# A minibinder against the ferric uptake regulator of Lentisphaera

The binder covered a largely helical surface on the ferric uptake regulation protein of Lentisphaera, where arginines and a tyrosine lay beside short strands and loops. All structures and binding outcomes described here were computed, and none was measured in a laboratory.

Target sequence: MPYEEILERFKAQLKIMNLKVTRERLMILEEVMKRKDHFDADQFAADLSVSGVKVSRATVYRTLDILHDMKIVHKTTLGHKHQHYENMVDRAHHDHLVCLKCDKVVEFLEPRIEELQEKVCVDHGFEIKDHSLQLFGICGDCKEADAEANN

Starting binder, 81 residues: MTREEKREEFRRLAADPDRKGELRDFARSFSDSERLAFFNALEDDELNALMNQYDMDAFYRALNRSGGSYNRALGILILAS

The predicted pose of the binder on its target:
């Protein structure tokens, strides 16, 4: 999806919400579109500040909420206490493996897990709208490092 | 009290960190639609000032309980204060 199309949709959404199209909100969108990995909202705000764009935490969080409602970003914790975000433009749905020792994140999609999640919702009379699956464990590199340290 | 008067009183209470209890009690009288509308009417600097009145760990917990919704998280903090 081209950036100009995303920009036009974002401006339209702001007008629907009676929010002004401000330089700060456009800079947040531009920075989100540059990001290819997961990012923390507080670090994101700090990065903008270092680059000379002063934005409040409120502006960052409100704008990321808008982008989430538009399906431009996905929200996840990845096992951290702070919310993390991911640019979803040109990305397929995926779930995450998270290493508890080194914070390595592995993206995956397993169709059989997706089917089971849907079945669980149907069996309980739910209409599934969204999900976030994280599996926490120890990655292979950390397992090898532990085995070597014990030797 | 008209809706406009309630909105302006909410703005005054939200700006004053010494009046959190009054803010909580006043916000309890709102319908869900009023609460949402009054939060959305705050400018970003007003919302930032309100957020800074609360502990950041409490805010992150409220944010997680609200499914990542900033407005719902602040609502949780105000009503629990």
């Amino acid at each position: 999806m081209p950036y100009e199309e995303i920009l036009e949709r974002f401006k339209a959404q702001l007008k629907i919400m009676n929010l002004k199209v401000t330089r700060e909100r456009l800079m947040i969108l531009e920075e989100v579109m540059k990001r290819k990995d997961h990012f923390d909202a507080d670090q994101f705000a700090a990065d903008l500040s270092v680059s000379g764009v002063k934005v409040s935490r409120a502006t960052v969080y409100r704008t990321l909420d808008i982008l989430h409602d538009m399906k431009i970003v996905h929200k996840t914790t990845l096992g951290h206490k702070h919310q993390h975000y991911e640019n979803m433009v040109d990305r397929a749905h995926h779930d995450h493996l998270v290493c508890l020792k080194c914070d390595k994140v592995v993206e995956f999609l397993e169709p059989r897990i997706e089917e089971l999640q849907e079945k669980v919702c149907v069996d309980h009379g739910f209409e599934i709208k969204d999900h976030s699956l994280q599996l926490f464990g120890i990655c292979g590199d950390c397992k090898e490092a532990d085995a070597e340290a014990n030797n | 009290m008209t809706r406009e008067e309630k909105r302006e009183e909410f703005r005054r209470l939200a700006a004053d960190p010494d009046r959190k209890g009054e803010l909580r009690d006043f916000a309890r009288s709102f319908s869900d639609s009023e609460r949402l509308a009054f939060f959305n009417a705050l400018e970003d600097d007003e919302l930032n000032a309100l957020m800074n009145q609360y502990d950041m760990d409490a805010f992150y917990r409220a944010l997680n309980r609200s499914g990542g919704s900033y407005n719902r998280a602040l609502g949780i903090l105000i009503l629990a204060s």

Each variant carried one replacement and was compared with the incumbent, the best design up to that point.

## Helix 4 and the target's arginines

The first variant had glutamate in place of Asp44, a binder residue that formed salt bridges with target Arg25 and Arg62 and both packed and hydrogen-bonded with target Thr59. It was predicted to lower affinity. No reliable pose emerged. Since the charge was preserved, the extra methylene may have carried the carboxylate out of register with its partners.

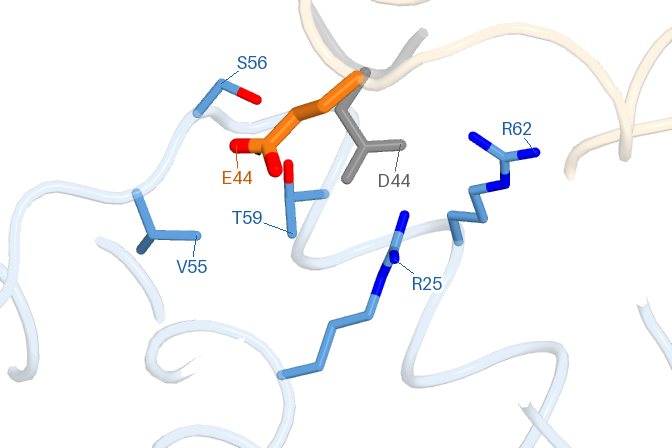
Glutamate (orange) in place of binder Asp44 (gray), with target Arg25, Thr59 and Arg62 among the residues in blue. These views use one predicted model apiece and draw its polar contacts as dashes; the description keeps to bonds found in a majority of the models.

Histidine in place of Asp44 altered the same link to the two arginines and Thr59. The modelling made it a loser for binding. Again the complex could not be placed with confidence. Histidine lacks the negative charge, so the two variants together suggested a need for both aspartate's charge and its short reach.

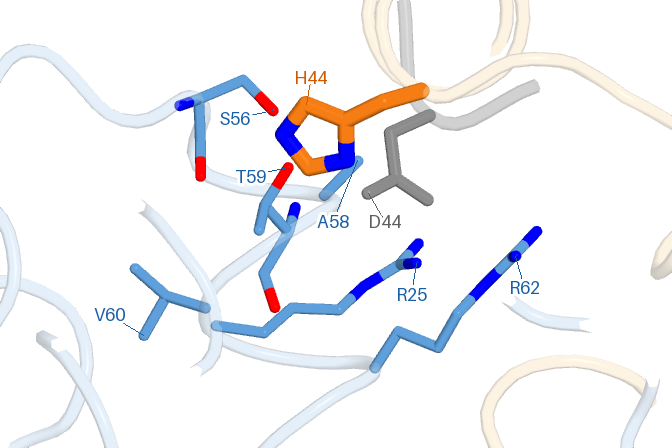
Histidine in place of Asp44, laid onto the earlier design's pose, near target Arg25, Thr59 and Arg62.

Valine was examined in place of binder Met51, which packed against target Arg57. Predicted binding was diminished, and the pose was uncertain. A short, branched side chain probably could not reach the arginine's aliphatic stem as methionine did.

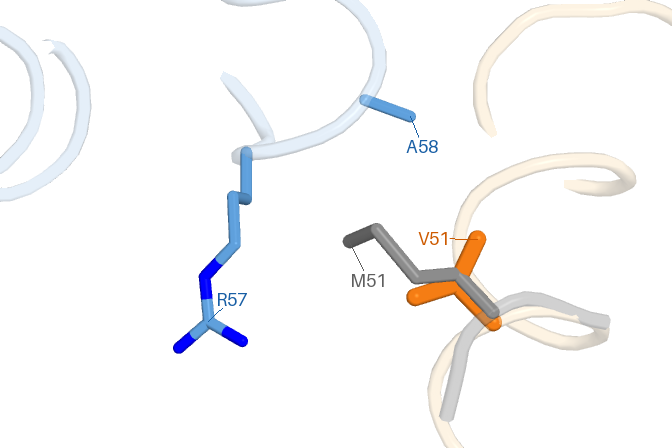
Valine in place of Met51, beside target Arg57 and Ala58.

## Helix 5 and its flanking helices

Lysine in place of Met56 changed another binder residue resting on target Arg57. In the calculations it appeared to boost binding greatly, and the variant became the incumbent. Lys56 still packed on Arg57, despite bringing like charges together. Binder Asn48 gained a hydrogen bond to the backbone of target Ala58, and binder Tyr70 gained packing on target Arg62. Better seating of the whole binder may have contributed, but the lysine's own contacts did not explain the gain.

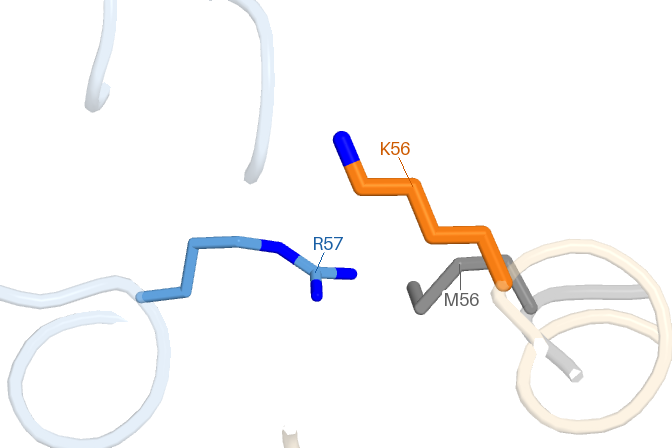
Lysine in place of Met56, next to target Arg57.

Next came aspartate in place of binder Asn48, which packed on target Ser56 and Ala58 and hydrogen-bonded to the Ala58 backbone. With this replacement, the complex was expected to form less readily. Asp48 kept those contacts and added a hydrogen bond to the backbone of target Arg57, so the contacts left the decline unexplained.

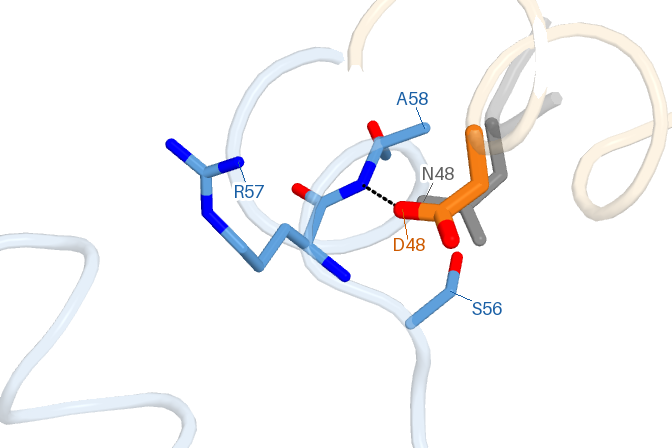
Aspartate in place of Asn48, beside target Ser56, Arg57 and Ala58.

Phenylalanine was put in place of Asn71, a residue of binder helix 6 that only grazed target Asp65. The variant was classed as preserving predicted affinity, and the incumbent stayed. The ring found no stable partner. Binder Asn48 gained a backbone contact with target Arg57, while binder Asp57 lost its salt bridge to target Lys81 and binder Tyr70 lost contact with target Ala58 and Asp65.

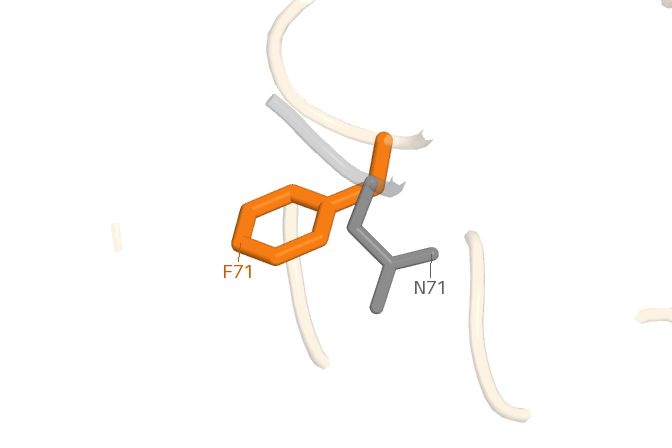
Phenylalanine in place of Asn71, with no target residue near enough to be drawn.

Phenylalanine in place of Lys56 removed the binder's positive charge lying against target Arg57. It was a heavy loser for modelled binding. The ring packed on target Asp42 and Arg57, but binder Met51 came away from Arg57 and binder Tyr70 from target Ala58. With both methionine and phenylalanine well behind lysine, this charged patch seemed to prefer a polar tip to a wholly hydrophobic side chain.

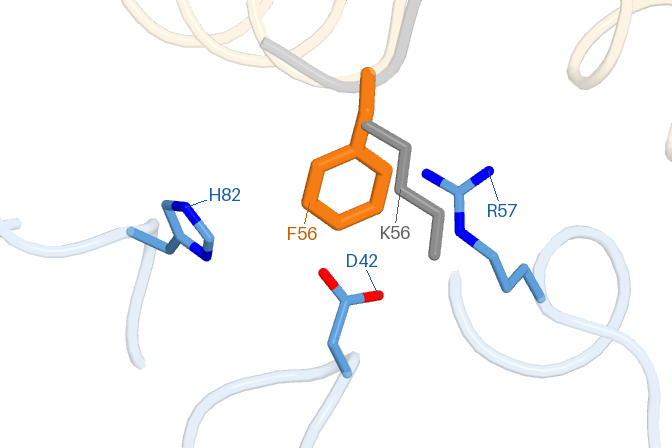
Phenylalanine in place of Lys56, among target Asp42, Arg57 and His82.

Glutamine was tested in place of binder Asn52, which made only glancing contact with target Arg57. Computed binding was weakened. The longer amide held no steady contact, and binder Tyr70 exchanged its packing on target Ala58 for a hydrogen bond to target Arg62. The added length may have disturbed the fit without supplying a partner.

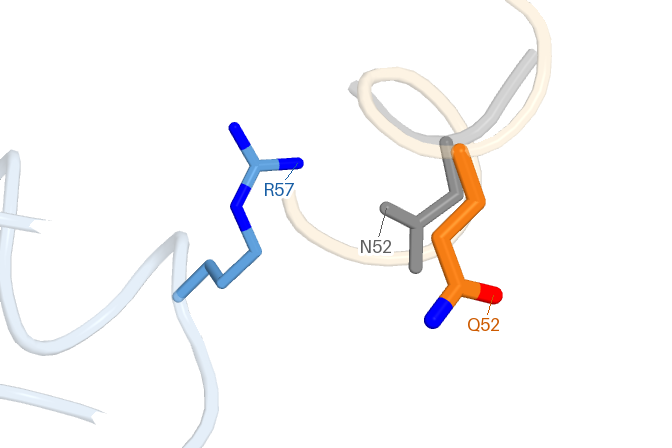
Glutamine in place of Asn52, near target Arg57.

Isoleucine in place of Leu47 reshaped a binder side chain that packed on target Ala58 and Arg62. In the predictions it appeared to compromise binding severely, leaving no dependable pose. The two residues are isomers, which pointed to shape: branching next to the backbone probably suited this site or its helix poorly.

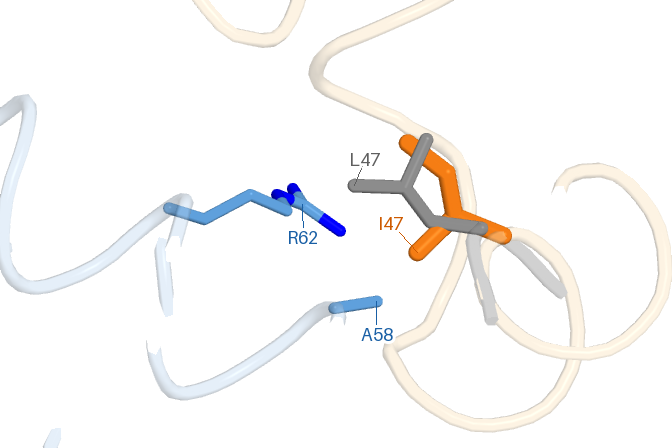
Isoleucine in place of Leu47, facing target Ala58 and Arg62.

Tyrosine in place of Phe59 added a hydroxyl to the binder ring that packed on target Tyr61. The complex was predicted to form less readily. The ring contact survived, and new hydrogen bonds joined binder Tyr60 to Tyr61 and binder Tyr70 to target Tyr85. However, binder Leu63 left Tyr61, Tyr60 stopped packing on target Asp42, and the salt bridge to target Lys81 disappeared. The new bonds apparently did not repay these losses.

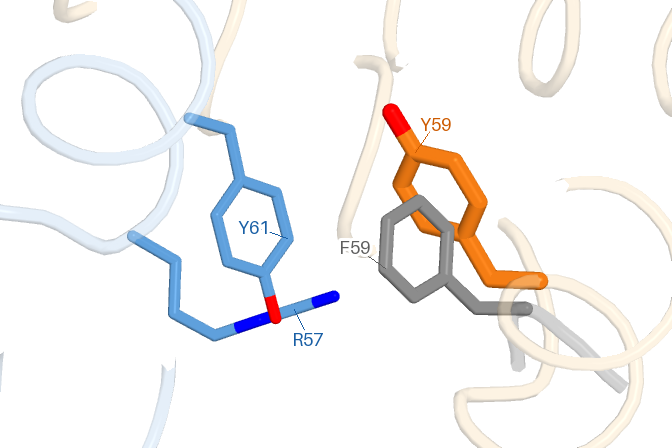
Tyrosine in place of Phe59, beside target Arg57 and Tyr61.

Another variant had tryptophan in place of Leu47, the binder's contact with target Ala58 and Arg62. It was rated as sharply lowering predicted affinity. No trustworthy pose was found, perhaps because the indole was too large for the space leucine had filled.

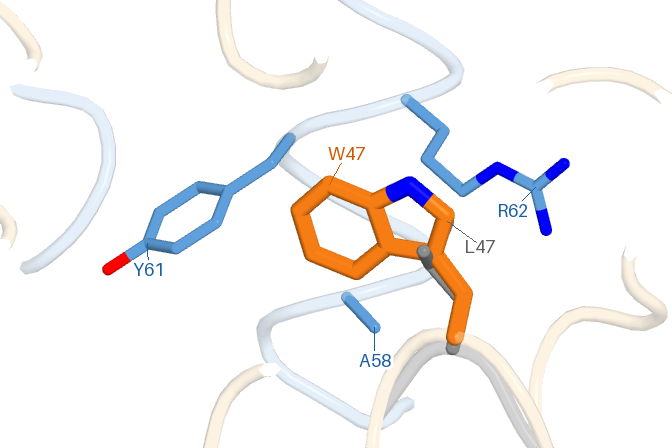
Tryptophan in place of Leu47, near target Ala58, Tyr61 and Arg62.

## The surface around target Ala58 and Arg62

Methionine in place of Leu42 changed a binder loop residue whose backbone hydrogen-bonded to target Arg62. It was a winner for predicted binding and joined Lys56 in the incumbent. The backbone bond persisted, and binder Asn48 gained one to the backbone of target Arg57. Binder Phe39 lost its backbone bond to Arg62, and binder Leu47 and Met51 lost packing on target Ala58. The methionine side chain made no target contact, so its benefit was probably indirect.

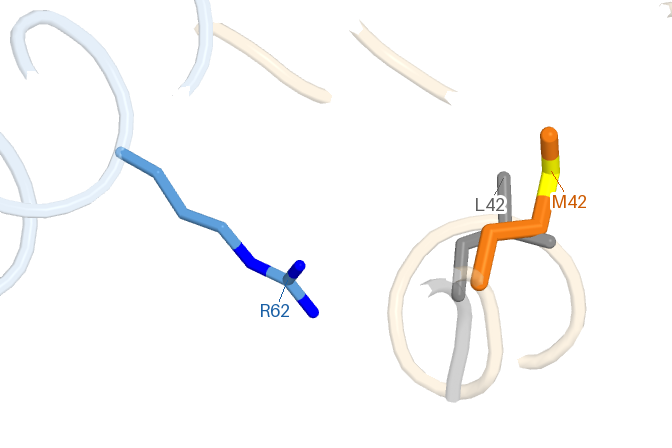
Methionine in place of Leu42, near target Arg62.

Phenylalanine was examined in place of binder Tyr70, which packed on target Ala58, Tyr61 and Arg62 and made a backbone hydrogen bond to target Asp65. Modelled binding was enhanced, and this replacement was also carried forward. Phe70 kept all those contacts and binder Met51 returned to Ala58, although the binder lost its salt bridge to target Lys81 and a hydrogen bond to target Gln83. The ring seemed to do the work, and dropping the hydroxyl may have eased its burial.

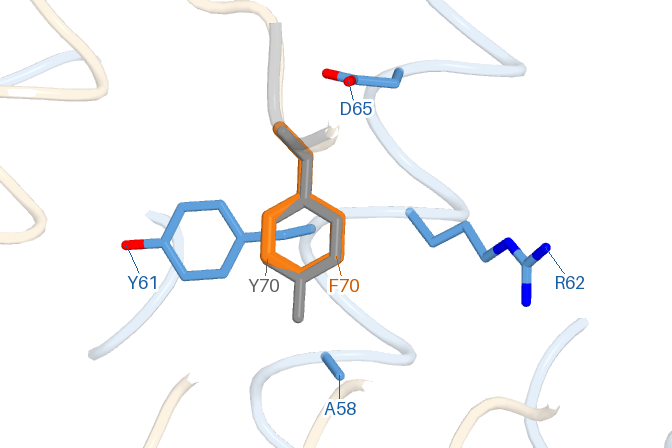
Phenylalanine in place of Tyr70, against target Ala58, Tyr61, Arg62 and Asp65.

Aspartate in place of Asn48 was then tried in this new background, where the binder's asparagine packed on target Ser56 and Ala58 and bonded to the backbones of target Arg57 and Ala58. It appeared neutral in the predictions and was not adopted. Aspartate reproduced every contact, suggesting that either small polar group could serve here, although the charged one had never offered an advantage.

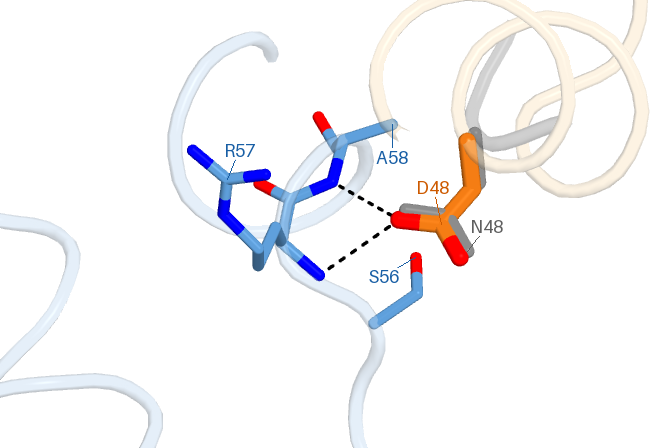
Aspartate in place of Asn48, alongside target Ser56, Arg57 and Ala58.

Phenylalanine in place of Asn71 was also revisited, with the binder's asparagine still just brushing target Asp65. The complex was now expected to form more readily, and the variant became the incumbent. This time the ring packed on target Arg62, whose flat, charged group suits an aromatic partner. Met42 and Phe70 had both arrived since the earlier attempt, and either or both may have helped position it.

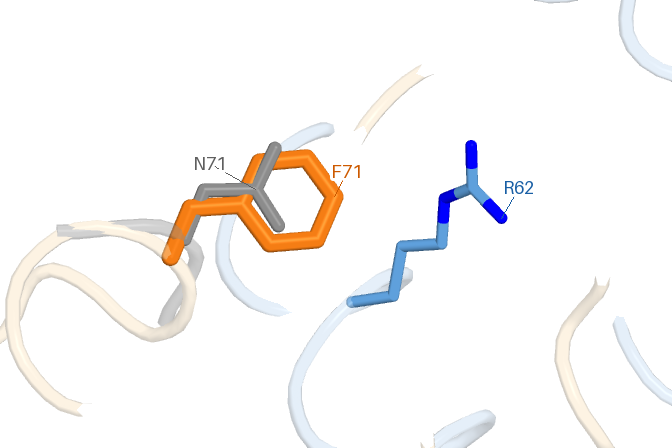
Phenylalanine in place of Asn71, next to target Arg62.

Aspartate in place of Leu47 put a charge where the binder packed against target Arg62. The variant was classed as strongly lowering computed affinity. Asp47 did form a salt bridge with Arg62, but this apparently could not substitute for leucine's close nonpolar fit.

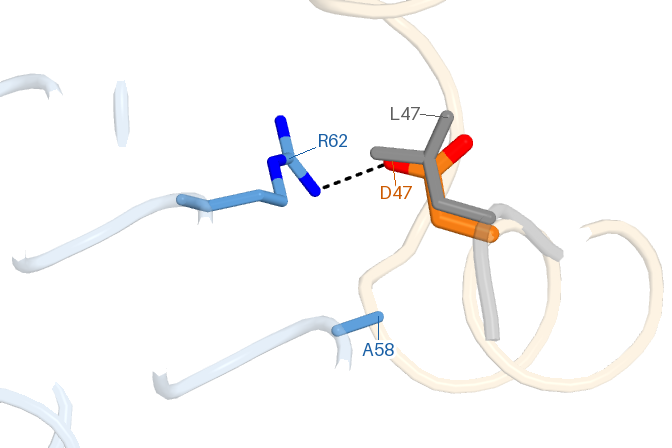
Aspartate in place of Leu47, facing target Ala58 and Arg62.

Isoleucine in place of Asn48 removed the binder amide that lay on target Ser56 and bonded to the backbones of target Arg57 and Ala58. It lost by a wide margin in predicted binding, and its pose was unresolved. Unlike asparagine and aspartate, isoleucine has no side-chain group that can hydrogen-bond, which was the likely reason.

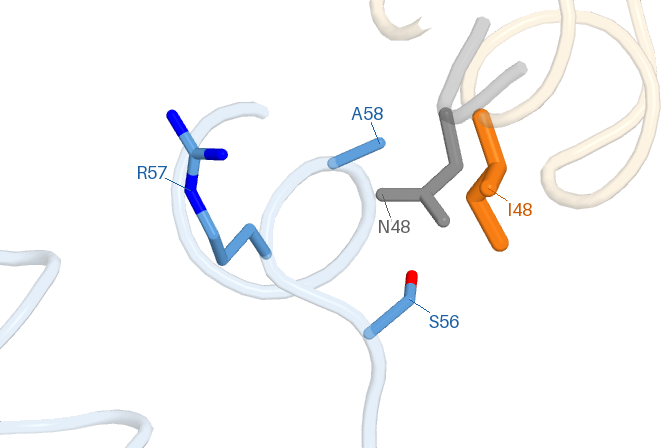
Isoleucine in place of Asn48, beside target Ser56, Arg57 and Ala58.

Phenylalanine was tested in place of Leu47, the binder residue packed on target Arg62. Predicted binding was greatly diminished, with no convincing pose. Since smaller, larger and isomeric replacements had all fared badly, the site seemed to require leucine's particular shape and nonpolar character.

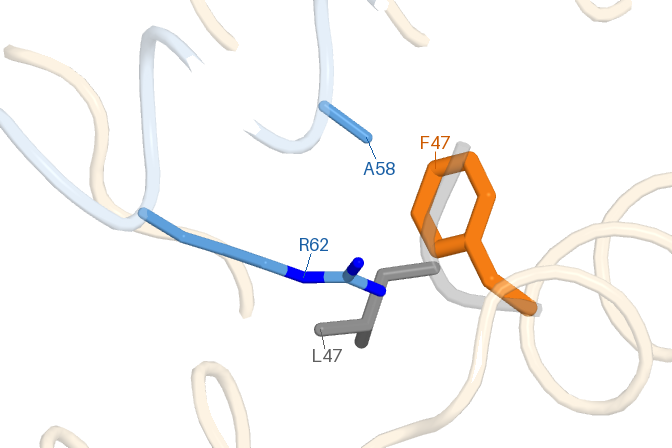
Phenylalanine in place of Leu47, near target Ala58 and Arg62.

## What the target favored

The best design combined Met42, Lys56, Phe70 and Phe71. It had a confidently modelled interface and far better predicted binding than the starting binder.

Best binder: MTREEKREEFRRLAADPDRKGELRDFARSFSDSERLAFFNAMEDDELNALMNQYDKDAFYRALNRSGGSFFRALGILILAS

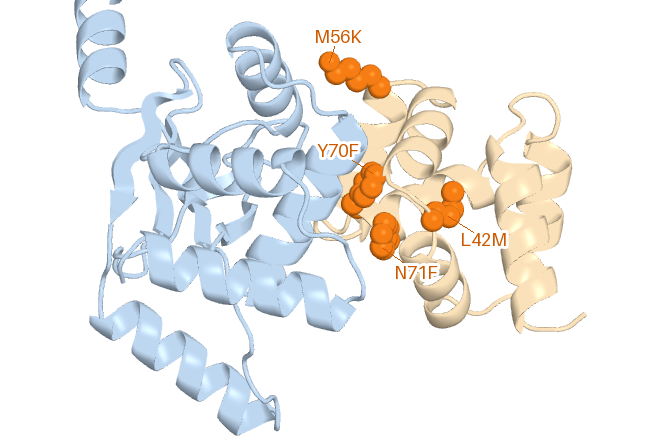
The whole final complex, with the target pale blue, the binder pale orange and the side chains that differ from the start as orange spheres.

The predictions favored a binder that surrounded target Arg62. Binder Asp44 supplied a short carboxylate bridging it to target Arg25, while Leu47, Phe70 and Phe71 packed against it. Met42 held it through the backbone and was preferred to leucine.

Along target Arg57 and Ala58, the binder did best with a small hydrogen-bonding residue at 48, preferably asparagine, a long flexible methionine at 51 and asparagine at 52. Position 56 favored lysine, which in the final model formed a salt bridge with target Asp42, a possible reason for its advantage. Against target Tyr61, phenylalanine was preferred to tyrosine at binder positions 59 and 70. Binder Tyr60, Leu63, Asn64 and Gly68 extended the interface toward target Asp42, Lys75 and Gln83, but were never varied.

The predictions argued against lengthening or neutralizing Asp44, replacing Leu47, shortening Met51, or putting hydrophobic residues at 48 or 56. They also showed that an added salt bridge or hydrogen bond was no guarantee of improvement, and that a replacement's value could depend on the rest of the binder.